Editing a nanobody against a cupin protein

The starting design is a 112-residue nanobody set against a cupin domain-containing protein from the Terrabacteria group. Every structure and outcome here is predicted, and no binding measurements are involved.

Target sequence: MFPVGNPNVAYEKYFTGRTFLAPLTSGQSMGVANVTFIDGAHTFWHIHHGTCQILVAESGSGYVQIWGQEPVELIPGVVFTVPEGVKHWHGAAPGKMMQHLSIMQSNSEVSTEWLEPVDAKFFESLRK

Starting nanobody: EVQLVESGGGLVQAGGSLRLSCVASGISLSNRIMAWYRQPPGNERDWVATIDGDDTSYADSVKGRFTVSRDNAKNTLYLQMNSLEPEDTATYYCWDPDAMIWGQGTLVTVSS

Co-folded model of the target and the binder:
Amino acid sequence: MFPVGNPNVAYEKYFTGRTFLAPLTSGQSMGVANVTFIDGAHTFWHIHHGTCQILVAESGSGYVQIWGQEPVELIPGVVFTVPEGVKHWHGAAPGKMMQHLSIMQSNSEVSTEWLEPVDAKFFESLRK
Amino acid sequence: EVQLVESGGGLVQAGGSLRLSCVASGISLSNRIMAWYRQPPGNERDWVATIDGDDTSYADSVKGRFTVSRDNAKNTLYLQMNSLEPEDTATYYCWDPDAMIWGQGTLVTVSS
Repeated sequence: MFPVGNPNVAYEKYFTGRTFLAPLTSGQSMGVANVTFIDGAHTFWHIHHGTCQILVAESGSGYVQIWGQEPVELIPGVVFTVPEGVKHWHGAAPGKMMQHLSIMQSNSEVSTEWLEPVDAKFFESLRK
Repeated sequence: EVQLVESGGGLVQAGGSLRLSCVASGISLSNRIMAWYRQPPGNERDWVATIDGDDTSYADSVKGRFTVSRDNAKNTLYLQMNSLEPEDTATYYCWDPDAMIWGQGTLVTVSS
């Protein structure tokens, strides 16, 4: 099991709901962090520049969605790669918790562009 | 090449103060979210403080005692640590969450 870490204060104003972040690496090439989403918490729409983002679903139930495509369910064992420069969001399904690893390059060319919140009616429609 | 270099750590008696510095090169800190983490001996890294523009946030264990700030002219992030306690003993790191870049750390030891 990976640690839950601390409340995700660095990005909390770009997330809906409560999340926790545990940075797992201190290397110079790749960054790995465990992210825990509580009770339907999820990111706003965003873009990672200079890196792809690999999501490794560890526990719970959630989604990742590339802009313009249908959401893809994140359940334990699913690995999903968001290509560099692609608008997306991810997080727990409504009423669920979810944990995933986030794997990205770690260098000066990497930045995150935070966009709008996920539409609340659309998000709630993902409830099963 | 982006580098974050911490300094200012050392040995201090309980109740004392230290100011840590994190000098950045290769990027400007003025537009970035920056954070301080600390790693107590034999433990994982714990979040300490975050600065995002003028907004600052602190872990409950340091609130009221620690202050994060930055000096854009010197491209430097600061952590002013007051009323230090033995449990504040740790290696302190600055972190750029967007670039996922850590500094090398500066050791703070608080003796009772």

Residues are numbered sequentially along each chain, not by an antibody scheme. In the nanobody's CDR3 loop, Trp95 rests on target Leu21 and Pro23, while Pro97 and Asp98 hydrogen-bond to target Tyr11. Ala99 pairs backbones with target Asn107, and Met100 lies against target Gly31, Met104 and Ser106.

From the other loops, Ile33 meets target Ala10 and Tyr11, Thr50 also touches Ala10, and Asp52 forms a salt bridge with target Lys13. Framework residues, including Trp47 and Trp102, widen the footprint. Each mutant is built on and compared with the best design so far, called the template, and all edits are to the nanobody.

1. Changing aspartate 98 to asparagine decreases predicted affinity. In the template, this CDR3 residue hydrogen-bonds to target Tyr11 through both backbone and side chain, whereas the mutant cannot be placed reliably on the target. Asparagine is nearly the same size but replaces a charged carboxylate with a neutral amide, so the charge or its ability to accept hydrogen bonds probably matters.

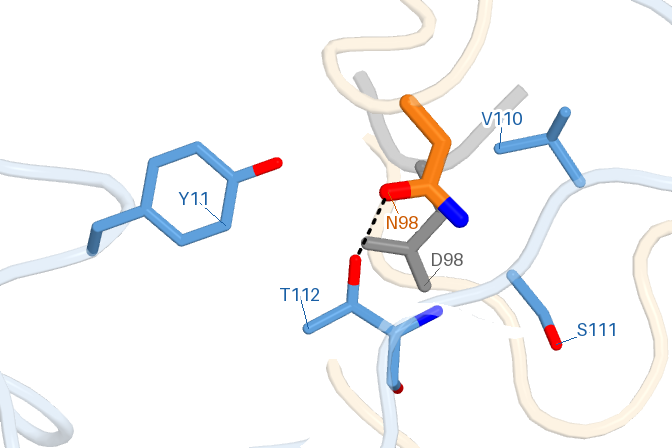
Aspartate 98 to asparagine, with the old side chain in gray, the new one in orange, and target Tyr11, Val110, Ser111 and Thr112 in blue. Throughout, dashed lines are the polar contacts of just the one model drawn; the text follows the consensus of the predictions, so the two can differ.

2. Tryptophan 95 to phenylalanine leaves computed binding about the same. The smaller ring keeps target Pro23 but loses Leu21. Elsewhere, binder Ile27 and Arg32 gain contacts while Tyr37, Pro97 and Met100 give some up. These shifts may cancel out, and the template keeps its tryptophan.

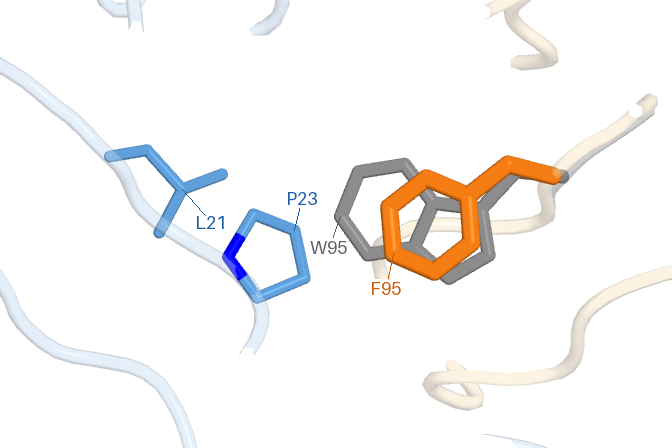
Tryptophan 95 to phenylalanine, beside target Leu21 and Pro23.

3. With arginine 32 to glycine and aspartate 98 to serine, the mutant ranks far worse, and no dependable complex emerges. Arg32 in CDR1 only grazes target Val110, so the loss of Asp98's carboxylate is a natural suspect. Glycine could also loosen CDR1, and the two effects cannot be separated.

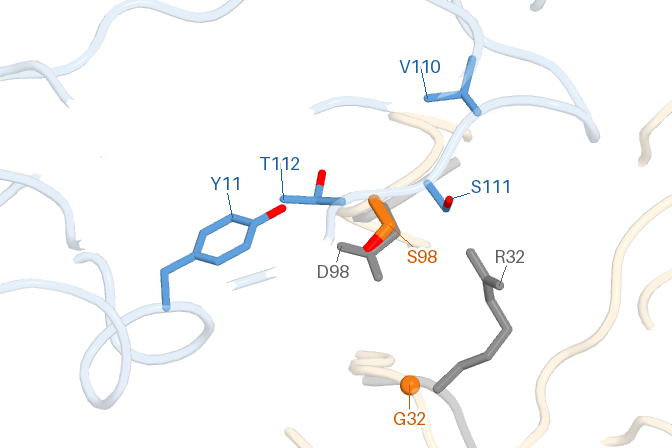
Aspartate 98 to serine and arginine 32 to glycine, with target Tyr11, Val110, Ser111 and Thr112.

4. Glycine 26 to serine and serine 30 to arginine together increase predicted affinity greatly. Neither CDR1 position holds the target steadily beforehand, and afterward binder Ser26 merely brushes target Ser108 while Arg30 still has no lasting contact. Their own contacts do not explain the gain.

Elsewhere, binder Arg32 and Asp98 gain hydrogen bonds to the backbones of target Val110 and Thr112, respectively. Binder Arg45 takes over from Trp47 at target Asn6, and binder Tyr37 leaves target Pro23. The edits may help the loops settle differently, though neither can be credited alone. Both enter the template.

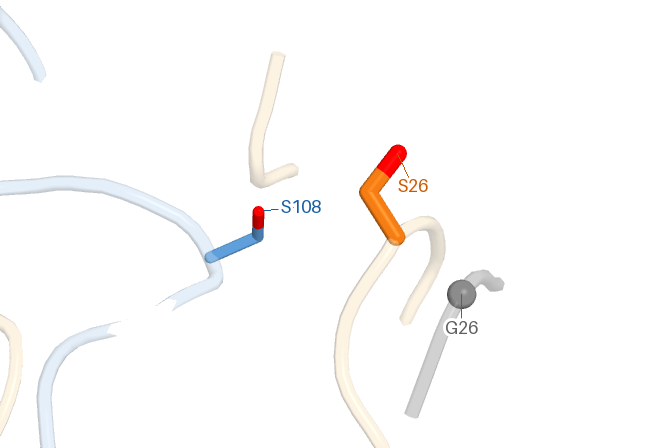
Glycine 26 to serine, near target Ser108.

5. Predicted affinity holds roughly steady for aspartate 52 to glutamate. The longer CDR2 side chain keeps the salt bridge to target Lys13 and the hydrogen bond to target Tyr14, while its packing shifts from the lysine to the tyrosine. Binder Ile33 and Thr50 lose touch with target Ala10. Either acid seems to serve here, and aspartate stays.

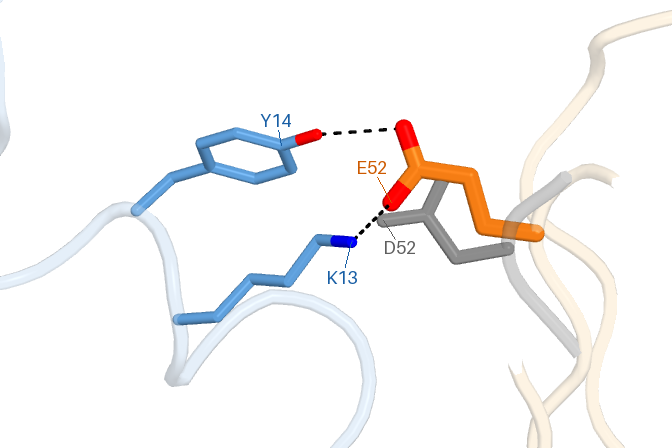
Aspartate 52 to glutamate, with target Lys13 and Tyr14.

6. Arginine 32 to phenylalanine plus alanine 99 to glutamine sends computed binding sharply down. In the template, Arg32 hydrogen-bonds to the backbone of target Val110, and Ala99's backbone bonds to target Ser106. Phenylalanine's ring cannot supply arginine's bond, but the mutant's placement is too uncertain to show which edit does the damage.

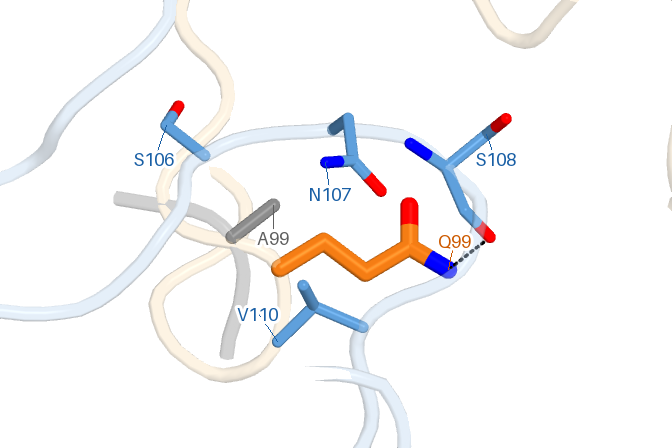
Alanine 99 to glutamine, with target Ser106, Asn107, Ser108 and Val110.

7. When serine 26 to tyrosine joins proline 97 to isoleucine, the modelled interface deteriorates badly. Binder Tyr26 skims target Ser108 just as serine does. Ile97 sits against target Ala10 and Tyr11, but the backbones of binder residues 97 and 98 no longer bond to Tyr11. Proline's rigid ring may hold CDR3 in the shape those bonds need, and contacts gained by binder Trp47 and Met100 evidently do not compensate.

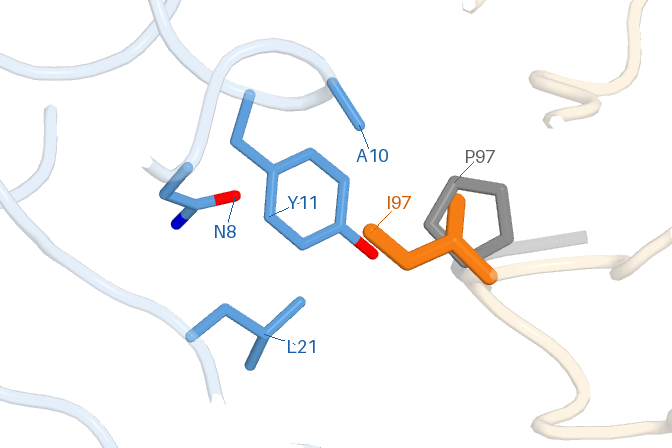
Proline 97 to isoleucine, among target Asn8, Ala10, Tyr11 and Leu21.

8. A mutant carrying aspartate 98 to serine and methionine 100 to asparagine ranks much worse. The template's Asp98 now bonds to both Tyr11 and Thr112 of the target, while Met100 rests on target Gly31, Val32 and Met104. Losing a charged anchor along with a hydrophobic side chain plausibly explains why no clear binding arrangement remains.

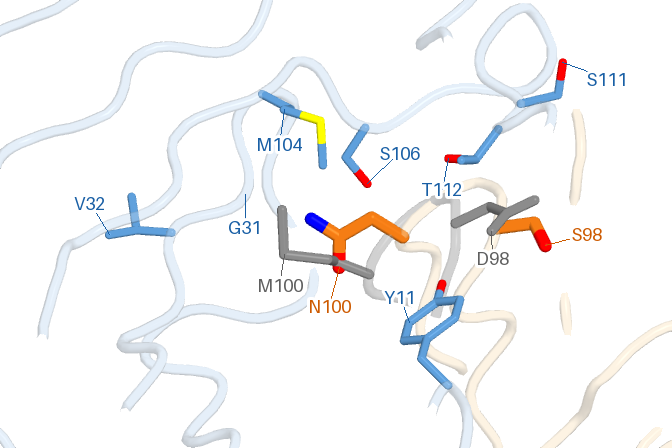
Methionine 100 to asparagine and aspartate 98 to serine, with target residues including Tyr11, Gly31, Met104 and Thr112.

9. Alanine 99 to tryptophan with methionine 100 to serine decreases predicted affinity steeply and leaves the docking unresolved. A bulky ring replaces a methyl group beside target Ser106, and a short polar group replaces the chain lying across target Gly31, Val32 and Met104. Crowding, lost packing or both could be responsible.

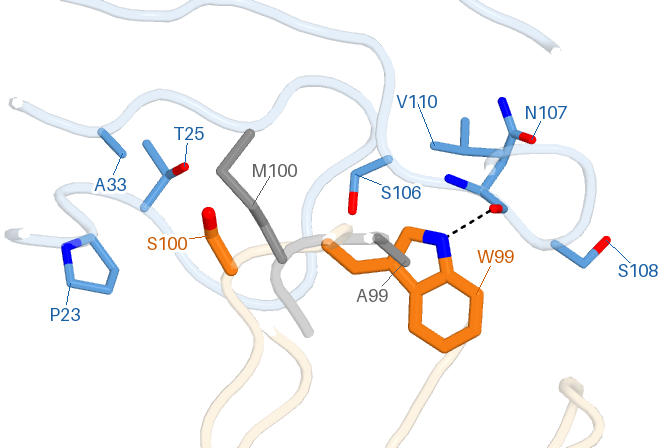
Methionine 100 to serine and alanine 99 to tryptophan, with target residues including Ala33, Ser106, Asn107 and Val110.

10. After isoleucine 33 to phenylalanine and proline 97 to alanine, computed binding goes far down. Both original residues press against target Tyr11, and Ile33 also reaches target Ala10 and Tyr14. The mutant has no trustworthy fit, perhaps because a larger CDR1 side chain and a more flexible CDR3 disturb the same patch.

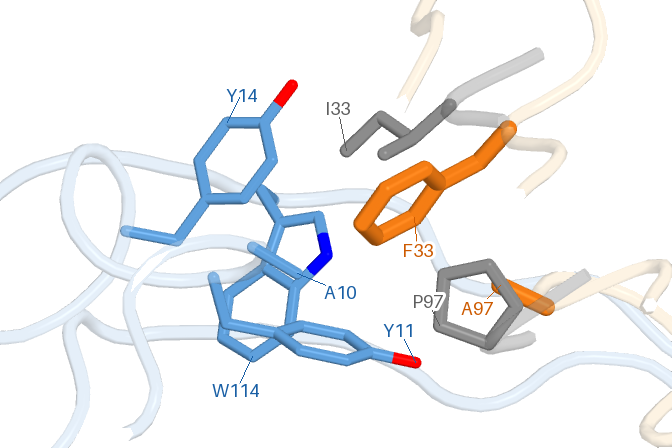
Isoleucine 33 to phenylalanine and proline 97 to alanine, with target Ala10, Tyr11, Tyr14 and Trp114.

11. Pairing isoleucine 33 to valine with aspartate 98 to tryptophan makes the modelled interface deteriorate severely, and the new contacts cannot be read with confidence. Valine only trims the side chain facing target Ala10, Tyr11 and Tyr14. Tryptophan seems the more disruptive edit, putting a large ring where a small acid bonds to target Tyr11 and Thr112.

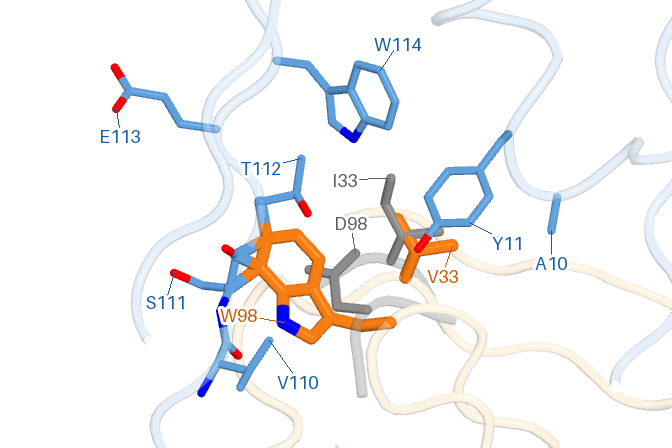
Aspartate 98 to tryptophan and isoleucine 33 to valine, with target residues including Ala10, Tyr11, Thr112 and Trp114.

12. Aspartate 98 to threonine and methionine 100 to serine yield a mutant that ranks far worse and finds no settled position. Hydroxyl groups can form hydrogen bonds, but they probably make poor substitutes for the carboxylate between target Tyr11 and Thr112, or for the long nonpolar chain over target Gly31 and Val32.

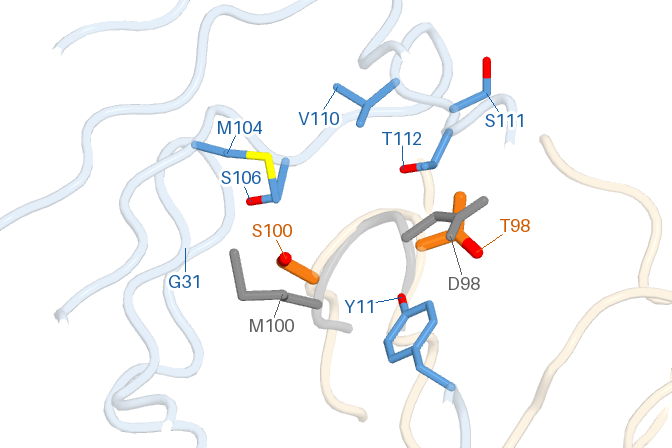
Aspartate 98 to threonine and methionine 100 to serine, with target residues including Tyr11, Gly31, Met104 and Thr112.

13. Alanine 99 to leucine increases predicted affinity. The backbone bond to target Ser106 survives, and the longer side chain now nestles against target Ser106, Asn107 and Val110. Binder Met100 also reaches target Ala33, although binder Ile33 and Thr50 slip off target Ala10. Leucine appears to cover surface that alanine is too short to reach, and it joins the template.

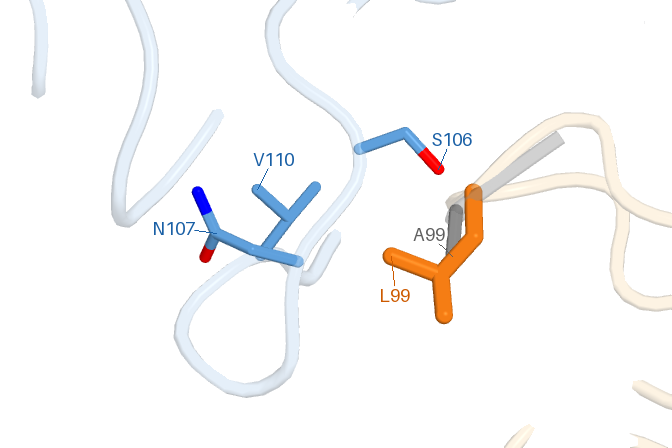
Alanine 99 to leucine, beside target Ser106, Asn107 and Val110.

14. With threonine 50 to isoleucine and aspartate 54 to glycine, both in CDR2, the modelled interface improves. Threonine hardly reaches Val9 and Ala10 on the target's helix, whereas isoleucine sits against both, matching nonpolar surface with nonpolar surface. Binder Trp95 picks up target Leu21, and binder Met100 lets go of target Met104. Position 54 has no stable contact before or after, so Ile50 is the likelier contributor, although glycine could affect the loop's shape. Both edits are carried forward.

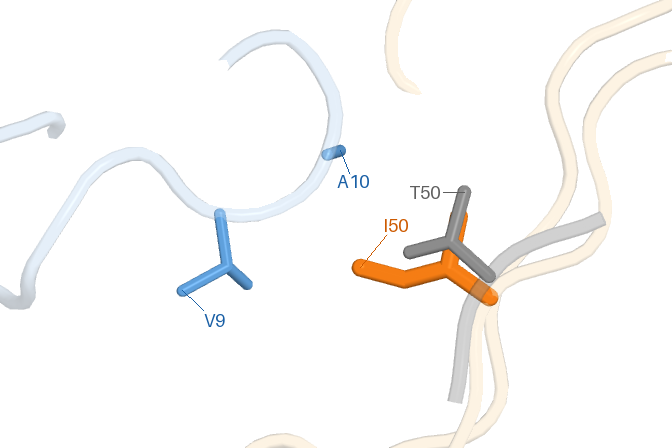
Threonine 50 to isoleucine, next to target Val9 and Ala10.

15. Isoleucine 33 to proline alongside aspartate 98 to leucine drives computed binding down heavily, with no credible complex to inspect. Leucine's side chain cannot hydrogen-bond to target Tyr11 or Thr112. Proline may also distort the backbone where Ile33 leans on target Tyr11 and Tyr14.

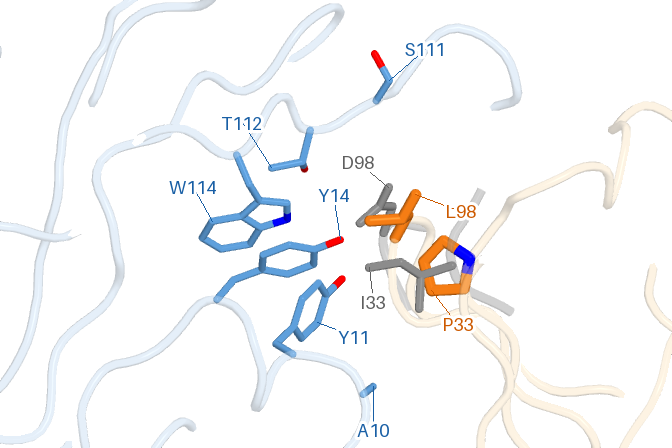
Aspartate 98 to leucine and isoleucine 33 to proline, with target residues including Ala10, Tyr11, Tyr14 and Thr112.

16. Serine 57 to threonine plus methionine 100 to leucine ranks about level with the template, so neither edit is kept. Position 57 makes no persistent contact in either form. Leu100 covers target Gly31, Val32 and Ala33 just as methionine does, suggesting that a hydrophobic side chain of similar size is enough.

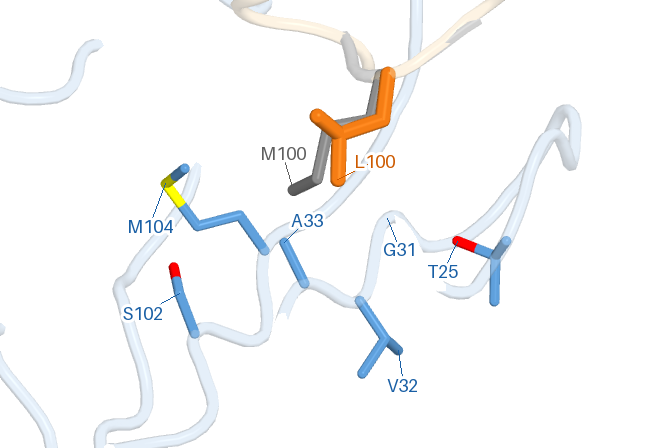
Methionine 100 to leucine, with target Thr25, Gly31, Val32, Ala33, Ser102 and Met104.

17. For aspartate 55 to glutamine with proline 97 to tryptophan, predicted affinity decreases drastically. The template's Asp55 forms a salt bridge with target Lys13, which neutral glutamine cannot do. Pro97 fits against target Ala10 and Tyr11, where tryptophan would add bulk and remove a backbone restraint. Either edit might account for the mutant's poorly defined placement.

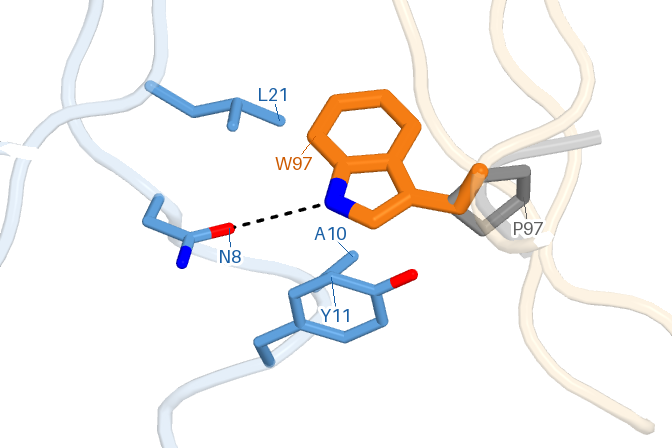
Proline 97 to tryptophan, among target Asn8, Ala10, Tyr11 and Leu21.

18. Combining serine 26 to tyrosine with aspartate 52 to valine brings computed binding down. Binder Tyr26 again only brushes target Ser108. Val52 still touches target Tyr14 but forfeits the hydrogen bond to it and the salt bridge to target Lys13. Those polar losses are a likely cause, although binder Ile27, Asp98 and Trp102 also lose contacts.

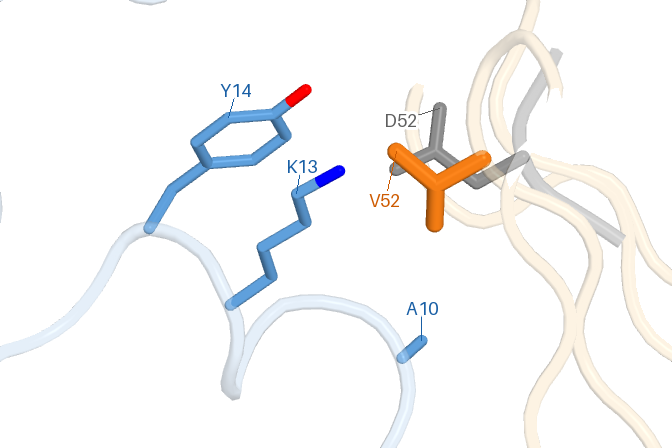
Aspartate 52 to valine, with target Ala10, Lys13 and Tyr14.

The best design overall is mutant 14, which ranks far better than the start and has a confidently predicted interface. It carries glycine 26 to serine, serine 30 to arginine, threonine 50 to isoleucine, aspartate 54 to glycine and alanine 99 to leucine.

Final nanobody: EVQLVESGGGLVQAGGSLRLSCVASSISLRNRIMAWYRQPPGNERDWVAIIDGGDTSYADSVKGRFTVSRDNAKNTLYLQMNSLEPEDTATYYCWDPDLMIWGQGTLVTVSS

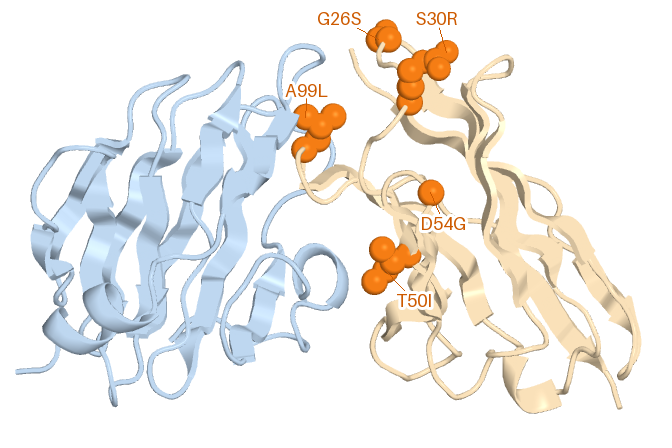
The whole final complex, with the target in pale blue, the nanobody in pale orange and side chains that differ from the start as orange spheres.

Against this target, the predictions favor a binder whose CDR3 combines polar anchoring with moderate hydrophobic packing. Binder Asp98 links target Tyr11 and Thr112, and even asparagine falls short in its place. Beside it, the models favor proline at 97, leucine at 99 against target Ser106 and Val110, and methionine or leucine at 100 over target Gly31 to Ala33. Either tryptophan or phenylalanine serves at 95.

In the other loops, the favored binder has isoleucines at 33 and 50 around the target's helix, an acid at 52 facing target Lys13 and Tyr14, Asp55 sharing that lysine, and Arg32 reaching the backbone of target Val110. Binder Ser26 and Arg30 are favored as a pair, apparently for indirect reasons.

The predictions argue against removing the acids at binder positions 52 and 98, replacing Pro97, or putting a small polar residue at 100. Of these warnings, only the one for Asp98 rests on an isolated edit, and the others are inferred from edits made in pairs.